# Fitting a minibinder to an exposed strand and a charged helix

How can a small protein grip a surface that mixes exposed backbone, hydrophobic patches and opposite charges? Each polar group it buries gives up water and needs a new partner, while each nonpolar side chain must fit the available space. Here a 64-residue minibinder meets such a site on bacterial 2-C-methyl-D-erythritol 2,4-cyclodiphosphate synthase. All structures and binding outcomes are computed, and none has been tested experimentally.

Target sequence: MSSVTASNPATSCRIGLGYDIHKTGPGDHVWLGGVKIDAAFSLVGHSDADVLLHAVTDAILGALGDADIGHYFPPSDEQNRHRKSSDFVRFAAERMQSAGYKIGNVDCNVICELPRIAPVREVVRESLADLLGASKSQVSVKGRTNEKQDAVGEGRAVVCQAIVLLVPAT

Starting binder sequence: MSEEEPLFRRRAGAVYYIEDDTVEVSRELYELLDAEGEARQEEFAAEVRRLRAERRAERRRRRR

Here is the predicted structure of the unmutated complex.
């Protein structure tokens, strides 16, 4: 009979993948990684629509073999309408720590025509590292365009991808 | 009126706002960071880290 305490999760590394997409809409700012950046548009969503934090949250939960963000913070729950995306990341980090893991590294793509990520890459890395209890050297954030292809390339959406490595905390 | 005011800072003529979990990069700050490049961006990131740590320490003192 398999034990309910199957493999020791804290004795091996785990990888998680996260993906999120939000439409662009009327507005004057974009939230990325906990950083609010002036822009000629905003992202449509219930929270601050921080597509990068959402992708990172799901990457961590995925590495833990856990349910996704929507299970714990259903959009239909009115209490979640005003919740910051940093709350989602903090929740995932707490579950990671309780399972005996810490961040090994995180690698992210922010795929959009605007804003250009290069001017804010360092502050986004710092912000994300702080939220994760990691150092900036463990976080990579890369901006890319979609070469004017499809909804992203036409400036109608922003996509983020995140891959996380979790390592045993001890 | 909010019970706790956000922290505003000014750097080289650009205004930015910092909280424990967020930071605001105005158009003016964005343009400054773009023009001055990676070294300036690293300085800003380090300042954000220091200010957040300072604010967390201040909050711990006020709980007494």

The binder's third strand pairs with the target's backbone at G34, K36 and D38, and its two helices reach across target residues from R116 to D130. Each design is built on the running best and compared with it. Edits are always to the binder, and target residues are identified as such.

## 1. What does T22->Q do beside the strand?

T22, in the loop before the pairing strand, rests against target W31. With glutamine, predicted affinity increases, and this design becomes the running best.

Q22 still touches W31. Binder D21 gains a salt bridge to target K84 and R27 packs against target D38, while V25 loses its backbone hydrogen bond to D38. A small shift of the loop may explain the gain.

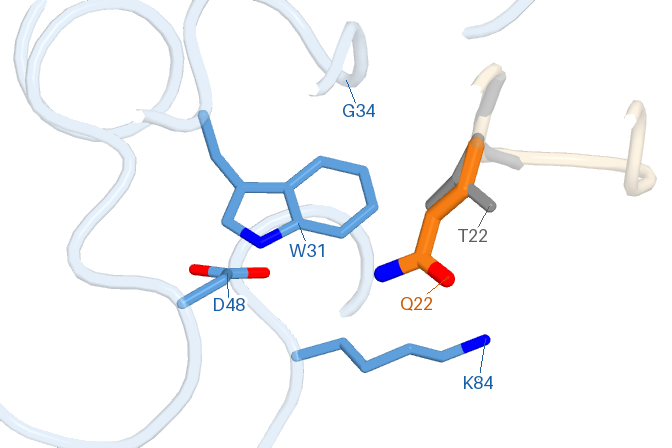
T22->Q near target W31 and K84, with the old side chain gray, the new one orange and target residues blue. These views use one predicted model apiece and draw its polar contacts as dashes; a bond that most other predictions lack is treated as absent in the text.

## 2. What follows from D20->H, Y30->F, D34->N and R52->K?

D20 grazes target D130. Y30 lies on target I37, P119 and V120 and hydrogen-bonds to the R116 backbone. D34 and R52 form salt bridges with target R116 and D130, respectively. The design is predicted to bind more weakly and is set aside.

K52 keeps its bridge, but F30 lacks the hydrogen-bonding hydroxyl and N34 lacks the charge. Binder D21 also releases target K84 and S86. These polar losses plausibly add up, though no edit is isolated.

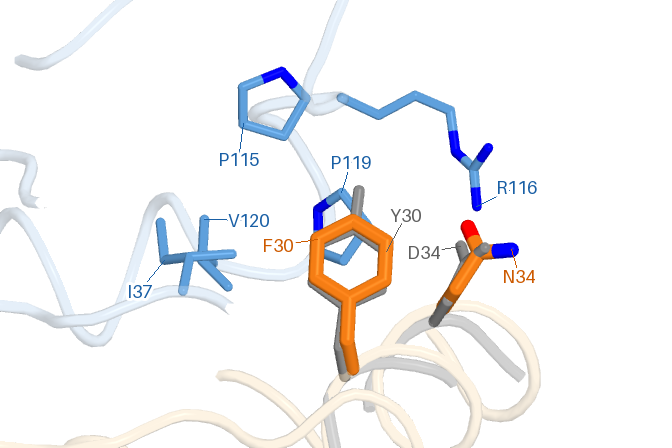
Y30->F and D34->N beside target I37, R116, P119 and V120.

## 3. How do E3->D, E19->A, Q22->T and E36->A fare?

Only Q22 has a steady partner, target W31. Predicted affinity is about unchanged, so the running best stays.

The restored threonine also touches W31, and the other edited positions remain uninvolved. Since undoing the earlier edit costs little in this combination, glutamine does not appear essential.

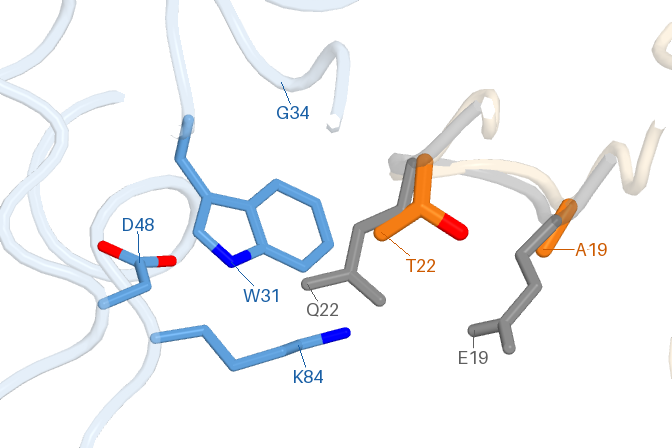
Q22->T and E19->A, with target W31 and K84.

## 4. What happens with F44->I?

F44, on the second helix, covers target V123. Predicted affinity falls, and phenylalanine stays.

I44 still reaches V123, but binder V48 no longer does, and E24 loses its salt bridge to target K36. A smaller, branched side chain probably supports the surrounding packing less well than a flat ring.

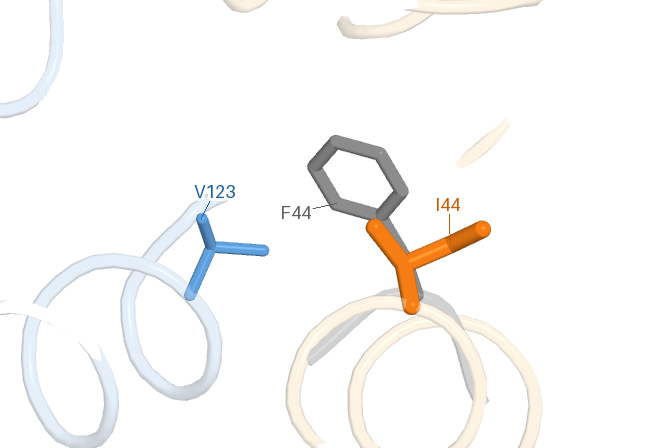
F44->I next to target V123.

## 5. What is the effect of R52->G?

R52 extends from the second helix to form a salt bridge with target D130. The variant is expected to be a weaker binder and is dropped.

G52 makes no steady contact, and binder D21 lets go of target K84 and S86. Glycine tends to loosen helices, so the cost may go beyond the missing charge.

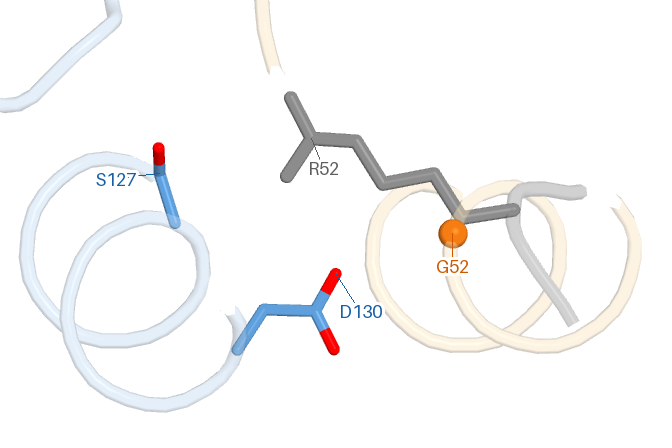
R52->G opposite target S127 and D130.

## 6. What comes of E24->Y, Y30->P, Q41->P and V48->L?

E24 pairs with target K36, and Y30 covers target I37, P119 and V120. Q41 touches target P119 and E122, while V48 meets target V123. Predicted affinity drops sharply, and the edits are discarded.

No reliable bound arrangement emerges. Both prolines fall in helices, where they cannot donate a backbone hydrogen bond. They are likely culprits, but this design cannot judge the edits individually.

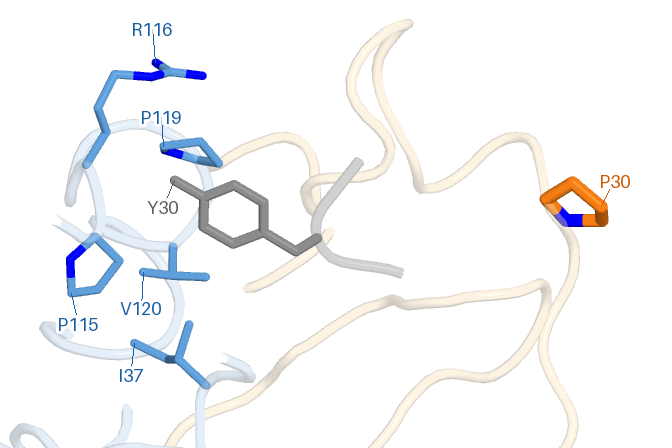
Y30->P laid onto the earlier design's pose, near target I37, R116, P119 and V120.

## 7. How does Q41->D change things?

Q41, on the second helix, lies against target P119 and E122. With aspartate, predicted affinity decreases, so glutamine remains.

D41 hydrogen-bonds to the backbone of target R121, E122 and V123, but leaves P119, and binder V48 loses target V123. The new bonds may not repay the cost of burying a charge beside acidic E122.

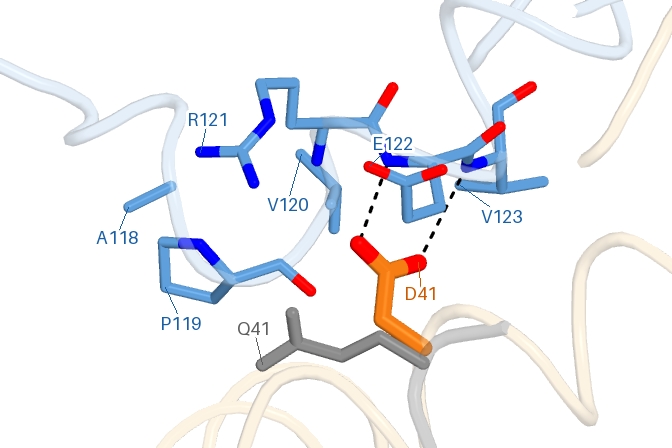
Q41->D beside target P119, R121, E122 and V123.

## 8. Where do Q22->G, E24->A, D34->E and R56->F lead?

Q22 rests on target W31. E24, D34 and R56 make salt bridges with target K36, R116 and D130, respectively. The combination is predicted to be damaging and is not kept.

E34 preserves its bridge, but A24 cannot, F56 has no steady partner, and G22 only brushes W31. Any of these losses could contribute.

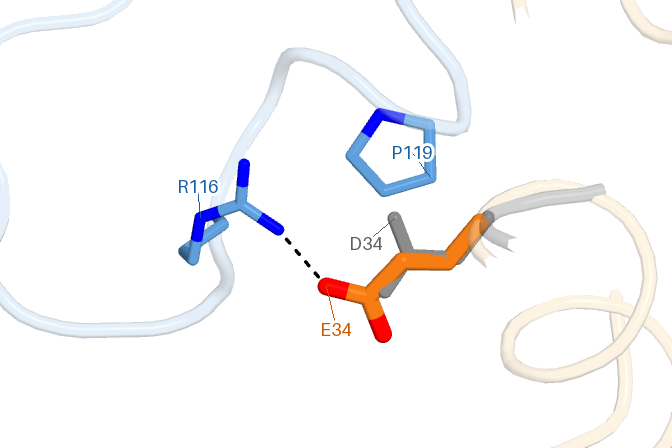
D34->E facing target R116 and P119.

## 9. What about D21->T, R27->V, E42->R and R52->W?

D21 bridges target K84 and R90 and hydrogen-bonds to target S86. R27 contacts target D38, E42 sits near target E122, and R52 pairs with target D130. This design is predicted to bind much more weakly and is rejected.

Its placement on the target is uncertain. Losing the charges at 21 and 52 may outweigh any attraction between R42 and E122, but that is conjecture.

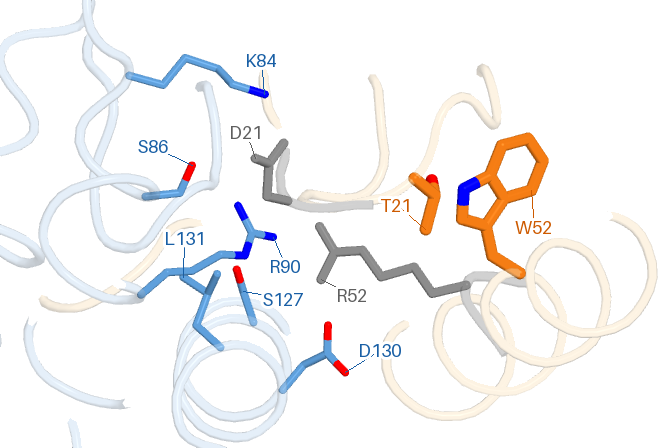
D21->T and R52->W superimposed on the earlier design's pose, with target K84, S86, R90 and D130.

## 10. What results from Q22->A, Y30->L, E42->N and R52->H?

The original residues touch, in order, target W31, the I37/P119/V120 patch, E122 and D130. Predicted affinity falls steeply, leaving the running best in place.

The model finds no convincing complex. Leucine at 30 gives up both ring and hydroxyl, making it a suspect, although the other edits may share responsibility.

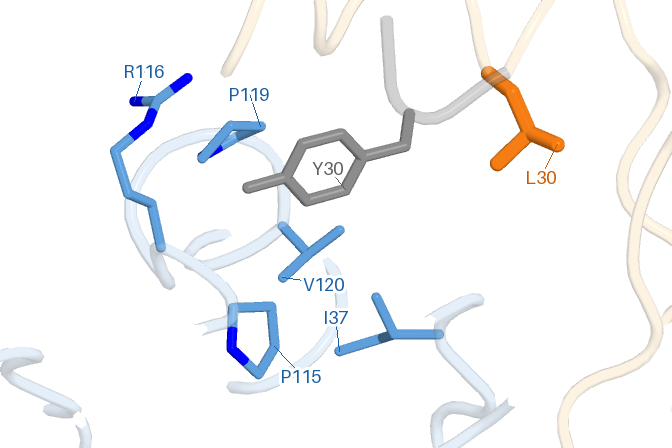
Y30->L placed on the earlier design's pose, near target I37, R116, P119 and V120.

## 11. What does V23->Y do within the strand?

V23 hydrogen-bonds through its backbone to target G34 and K36. Tyrosine is predicted to be very damaging, and valine stays.

Y23 keeps those bonds and adds packing against target V35 and S127, while binder E24 loses its bridge to K36. The contacts hardly explain so large a decline; the bulky ring may strain the fit.

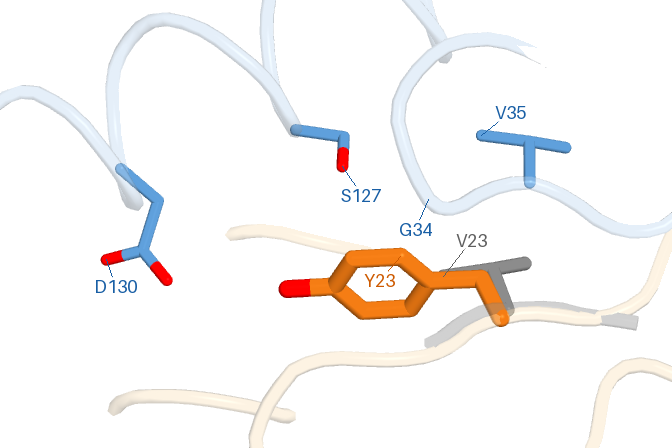
V23->Y among target G34, V35, S127 and D130.

## 12. How does the binder take Q22->T, E24->F, R27->W and D34->F?

Q22 and R27 lie against target W31 and D38, while E24 and D34 pair with target K36 and R116. The result is expected to be a far weaker binder and is abandoned.

The new rings all find packing partners, but the salt bridges at 24 and 34 vanish, and binder D21 loses target K84 and S86. Added hydrophobic bulk seems a poor exchange for these polar contacts together.

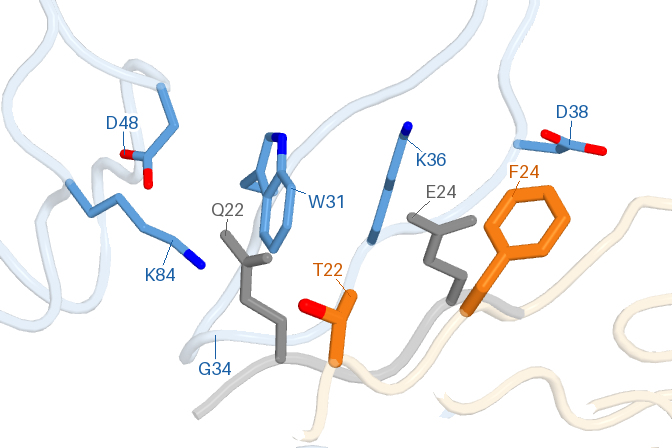
Q22->T and E24->F near target W31, K36 and D38.

## 13. What difference does F44->Y make?

F44 presents its nonpolar ring to target V123. Adding a hydroxyl makes predicted affinity decrease greatly, so the edit is not carried forward.

Y44 scarcely reaches V123, and binder V48 loses it too. The hydroxyl probably lacks room or a polar partner, displacing the ring. As with isoleucine, packing around V123 suffers.

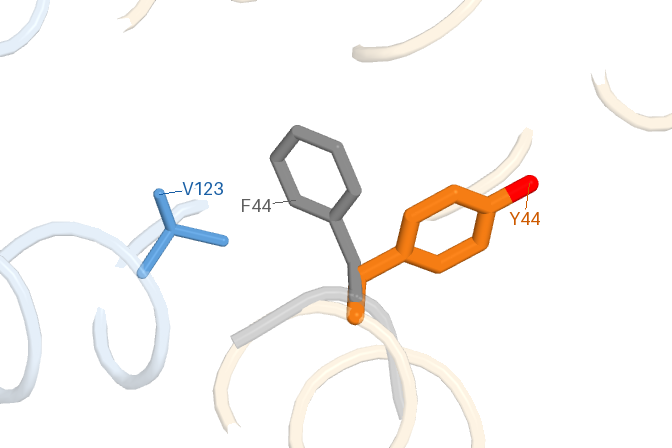
F44->Y alongside target V123.

## 14. What is the consequence of Y30->I?

Y30, on the first helix, spans target I37, P119 and V120 and hydrogen-bonds to the R116 backbone. The variant is predicted to bind far more weakly, and tyrosine is retained.

I30 touches only P119. This lone edit suggests that the patch needs tyrosine's reach and perhaps its hydroxyl, consistent with the earlier combinations that replaced it.

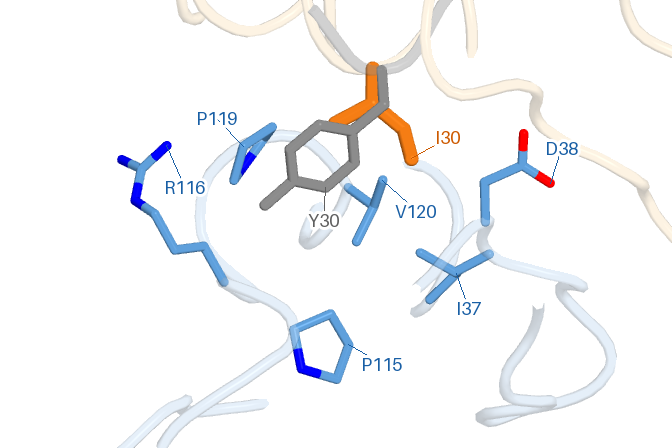
Y30->I by target I37, R116, P119 and V120.

## 15. How does E42->N play out?

E42 lies against target E122, placing like charges together. The edit is predicted to be tolerated, with no clear gain, and the running best stands.

N42 still touches E122 and adds a hydrogen bond to target K136. Water may already screen the repulsion, leaving little to gain by removing it.

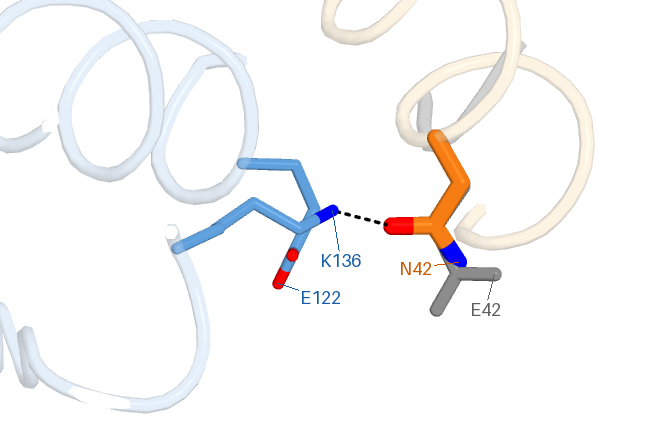
E42->N with target E122 and K136.

## 16. What does Q41->L bring?

Q41 sets its neutral amide near target P119 and E122. Predicted affinity plunges, and leucine is rejected.

No dependable pose is available to explain why. Given the aspartate result, this position may need a side chain that is slender, polar and uncharged.

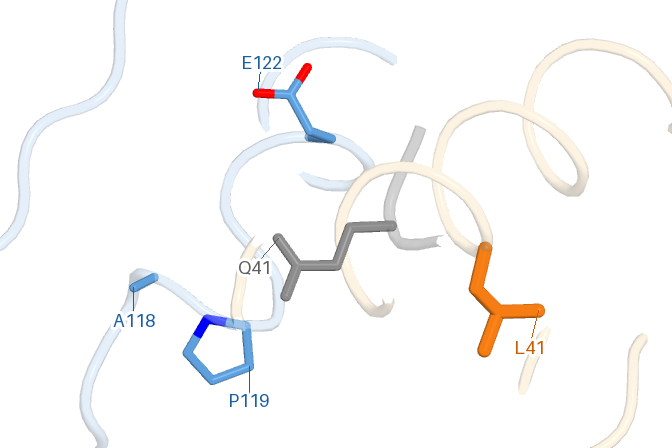
Q41->L overlaid on the earlier design's pose, near target A118, P119 and E122.

## 17. What happens with V15->E, E19->S, E24->Y and S26->P?

V15 and E19 have no steady target partners. E24 forms a salt bridge with target K36, and S26, in the loop after the strand, grazes target D38. Predicted affinity rises, making this the running best, with all four edits kept.

Y24 packs along K36 and D38 and hydrogen-bonds to D38. P26 still only grazes D38 but may stiffen the loop, and E15 and S19 stay uninvolved. Tyrosine is a plausible contributor, though not isolated. Binder R52 loses its bridge to target D130, so that pairing appears dispensable here.

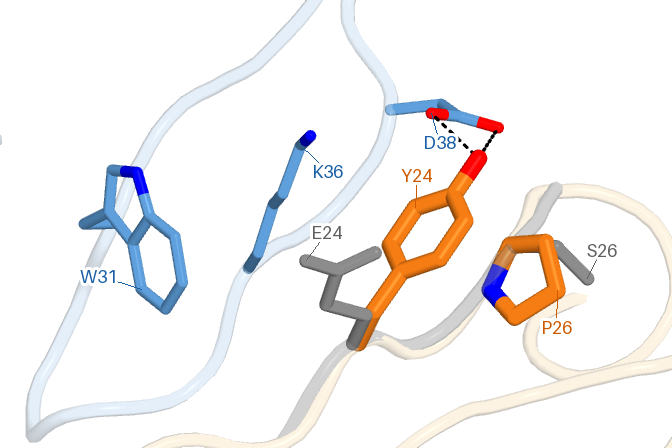
E24->Y and S26->P beside target K36 and D38.

## 18. What do Y24->F, D34->N, F44->T and R52->I do?

Y24 hydrogen-bonds to target D38, D34 pairs with target R116, F44 covers target V123, and R52 skims target S127 and D130. Predicted affinity decreases markedly, and the running best holds.

F24 loses D38, and N34 trades a salt bridge for a hydrogen bond. T44 still touches V123, but binder A45 does not. Earlier single edits make position 44 a likely contributor to the decline.

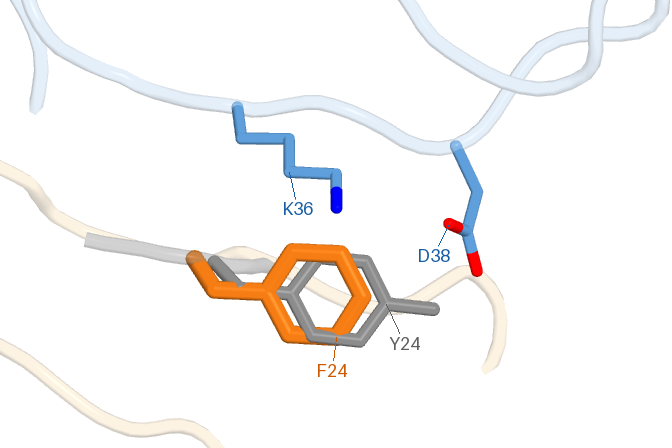
Y24->F next to target K36 and D38.

## 19. How do D21->N, V23->S, A45->I and R56->Q turn out?

D21 engages target K84, S86 and R90, and V23 pairs with the target strand and touches its V35. A45 fits against target E122 and V123, and R56 bridges target D130. The design is expected to be a much weaker binder and is discarded.

It has no trustworthy docked position. Removing the charges, weakening the strand and crowding the helix could each contribute.

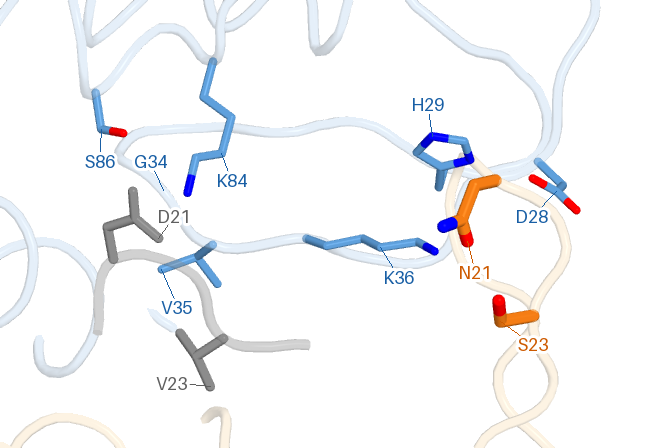
D21->N and V23->S mapped onto the earlier design's pose, with target V35, K36, K84 and S86.

## What this target asks of a binder

Design 17 is the best overall, carrying V15->E, E19->S, T22->Q, E24->Y and S26->P. It is predicted to bind much more tightly than the starting design, with a confidently modelled interface.

Final binder sequence: MSEEEPLFRRRAGAEYYISDDQVYVPRELYELLDAEGEARQEEFAAEVRRLRAERRAERRRRRR

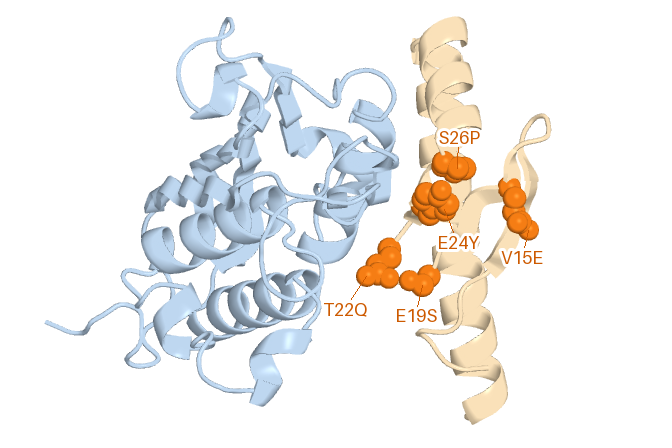
The final complex, with the target pale blue, the binder pale orange and side chains that differ from the start as orange spheres.

The predictions favor a binder strand paired with target G34 and K36, with compact valine at 23. Tyrosine at 24 suits target K36 and D38, although its support comes from combined edits. Single edits argue for Y30 across target I37, P119 and V120, F44 against target V123, and neutral, polar Q41 beside target P119 and E122.

Around this core, the favored design places complementary charges: D21 toward target K84 and R90, D34 toward target R116, R49 toward target E126 and R56 toward target D130. Their individual contributions are untested, and position 42 accepts either glutamate or asparagine.

The predictions discourage bulk at 23, a shorter side chain at 30, charge or a greasy branch at 41, and even an added hydroxyl at 44. Glycine or proline within the helices also looks risky, as does exchanging several polar partners for hydrophobic rings.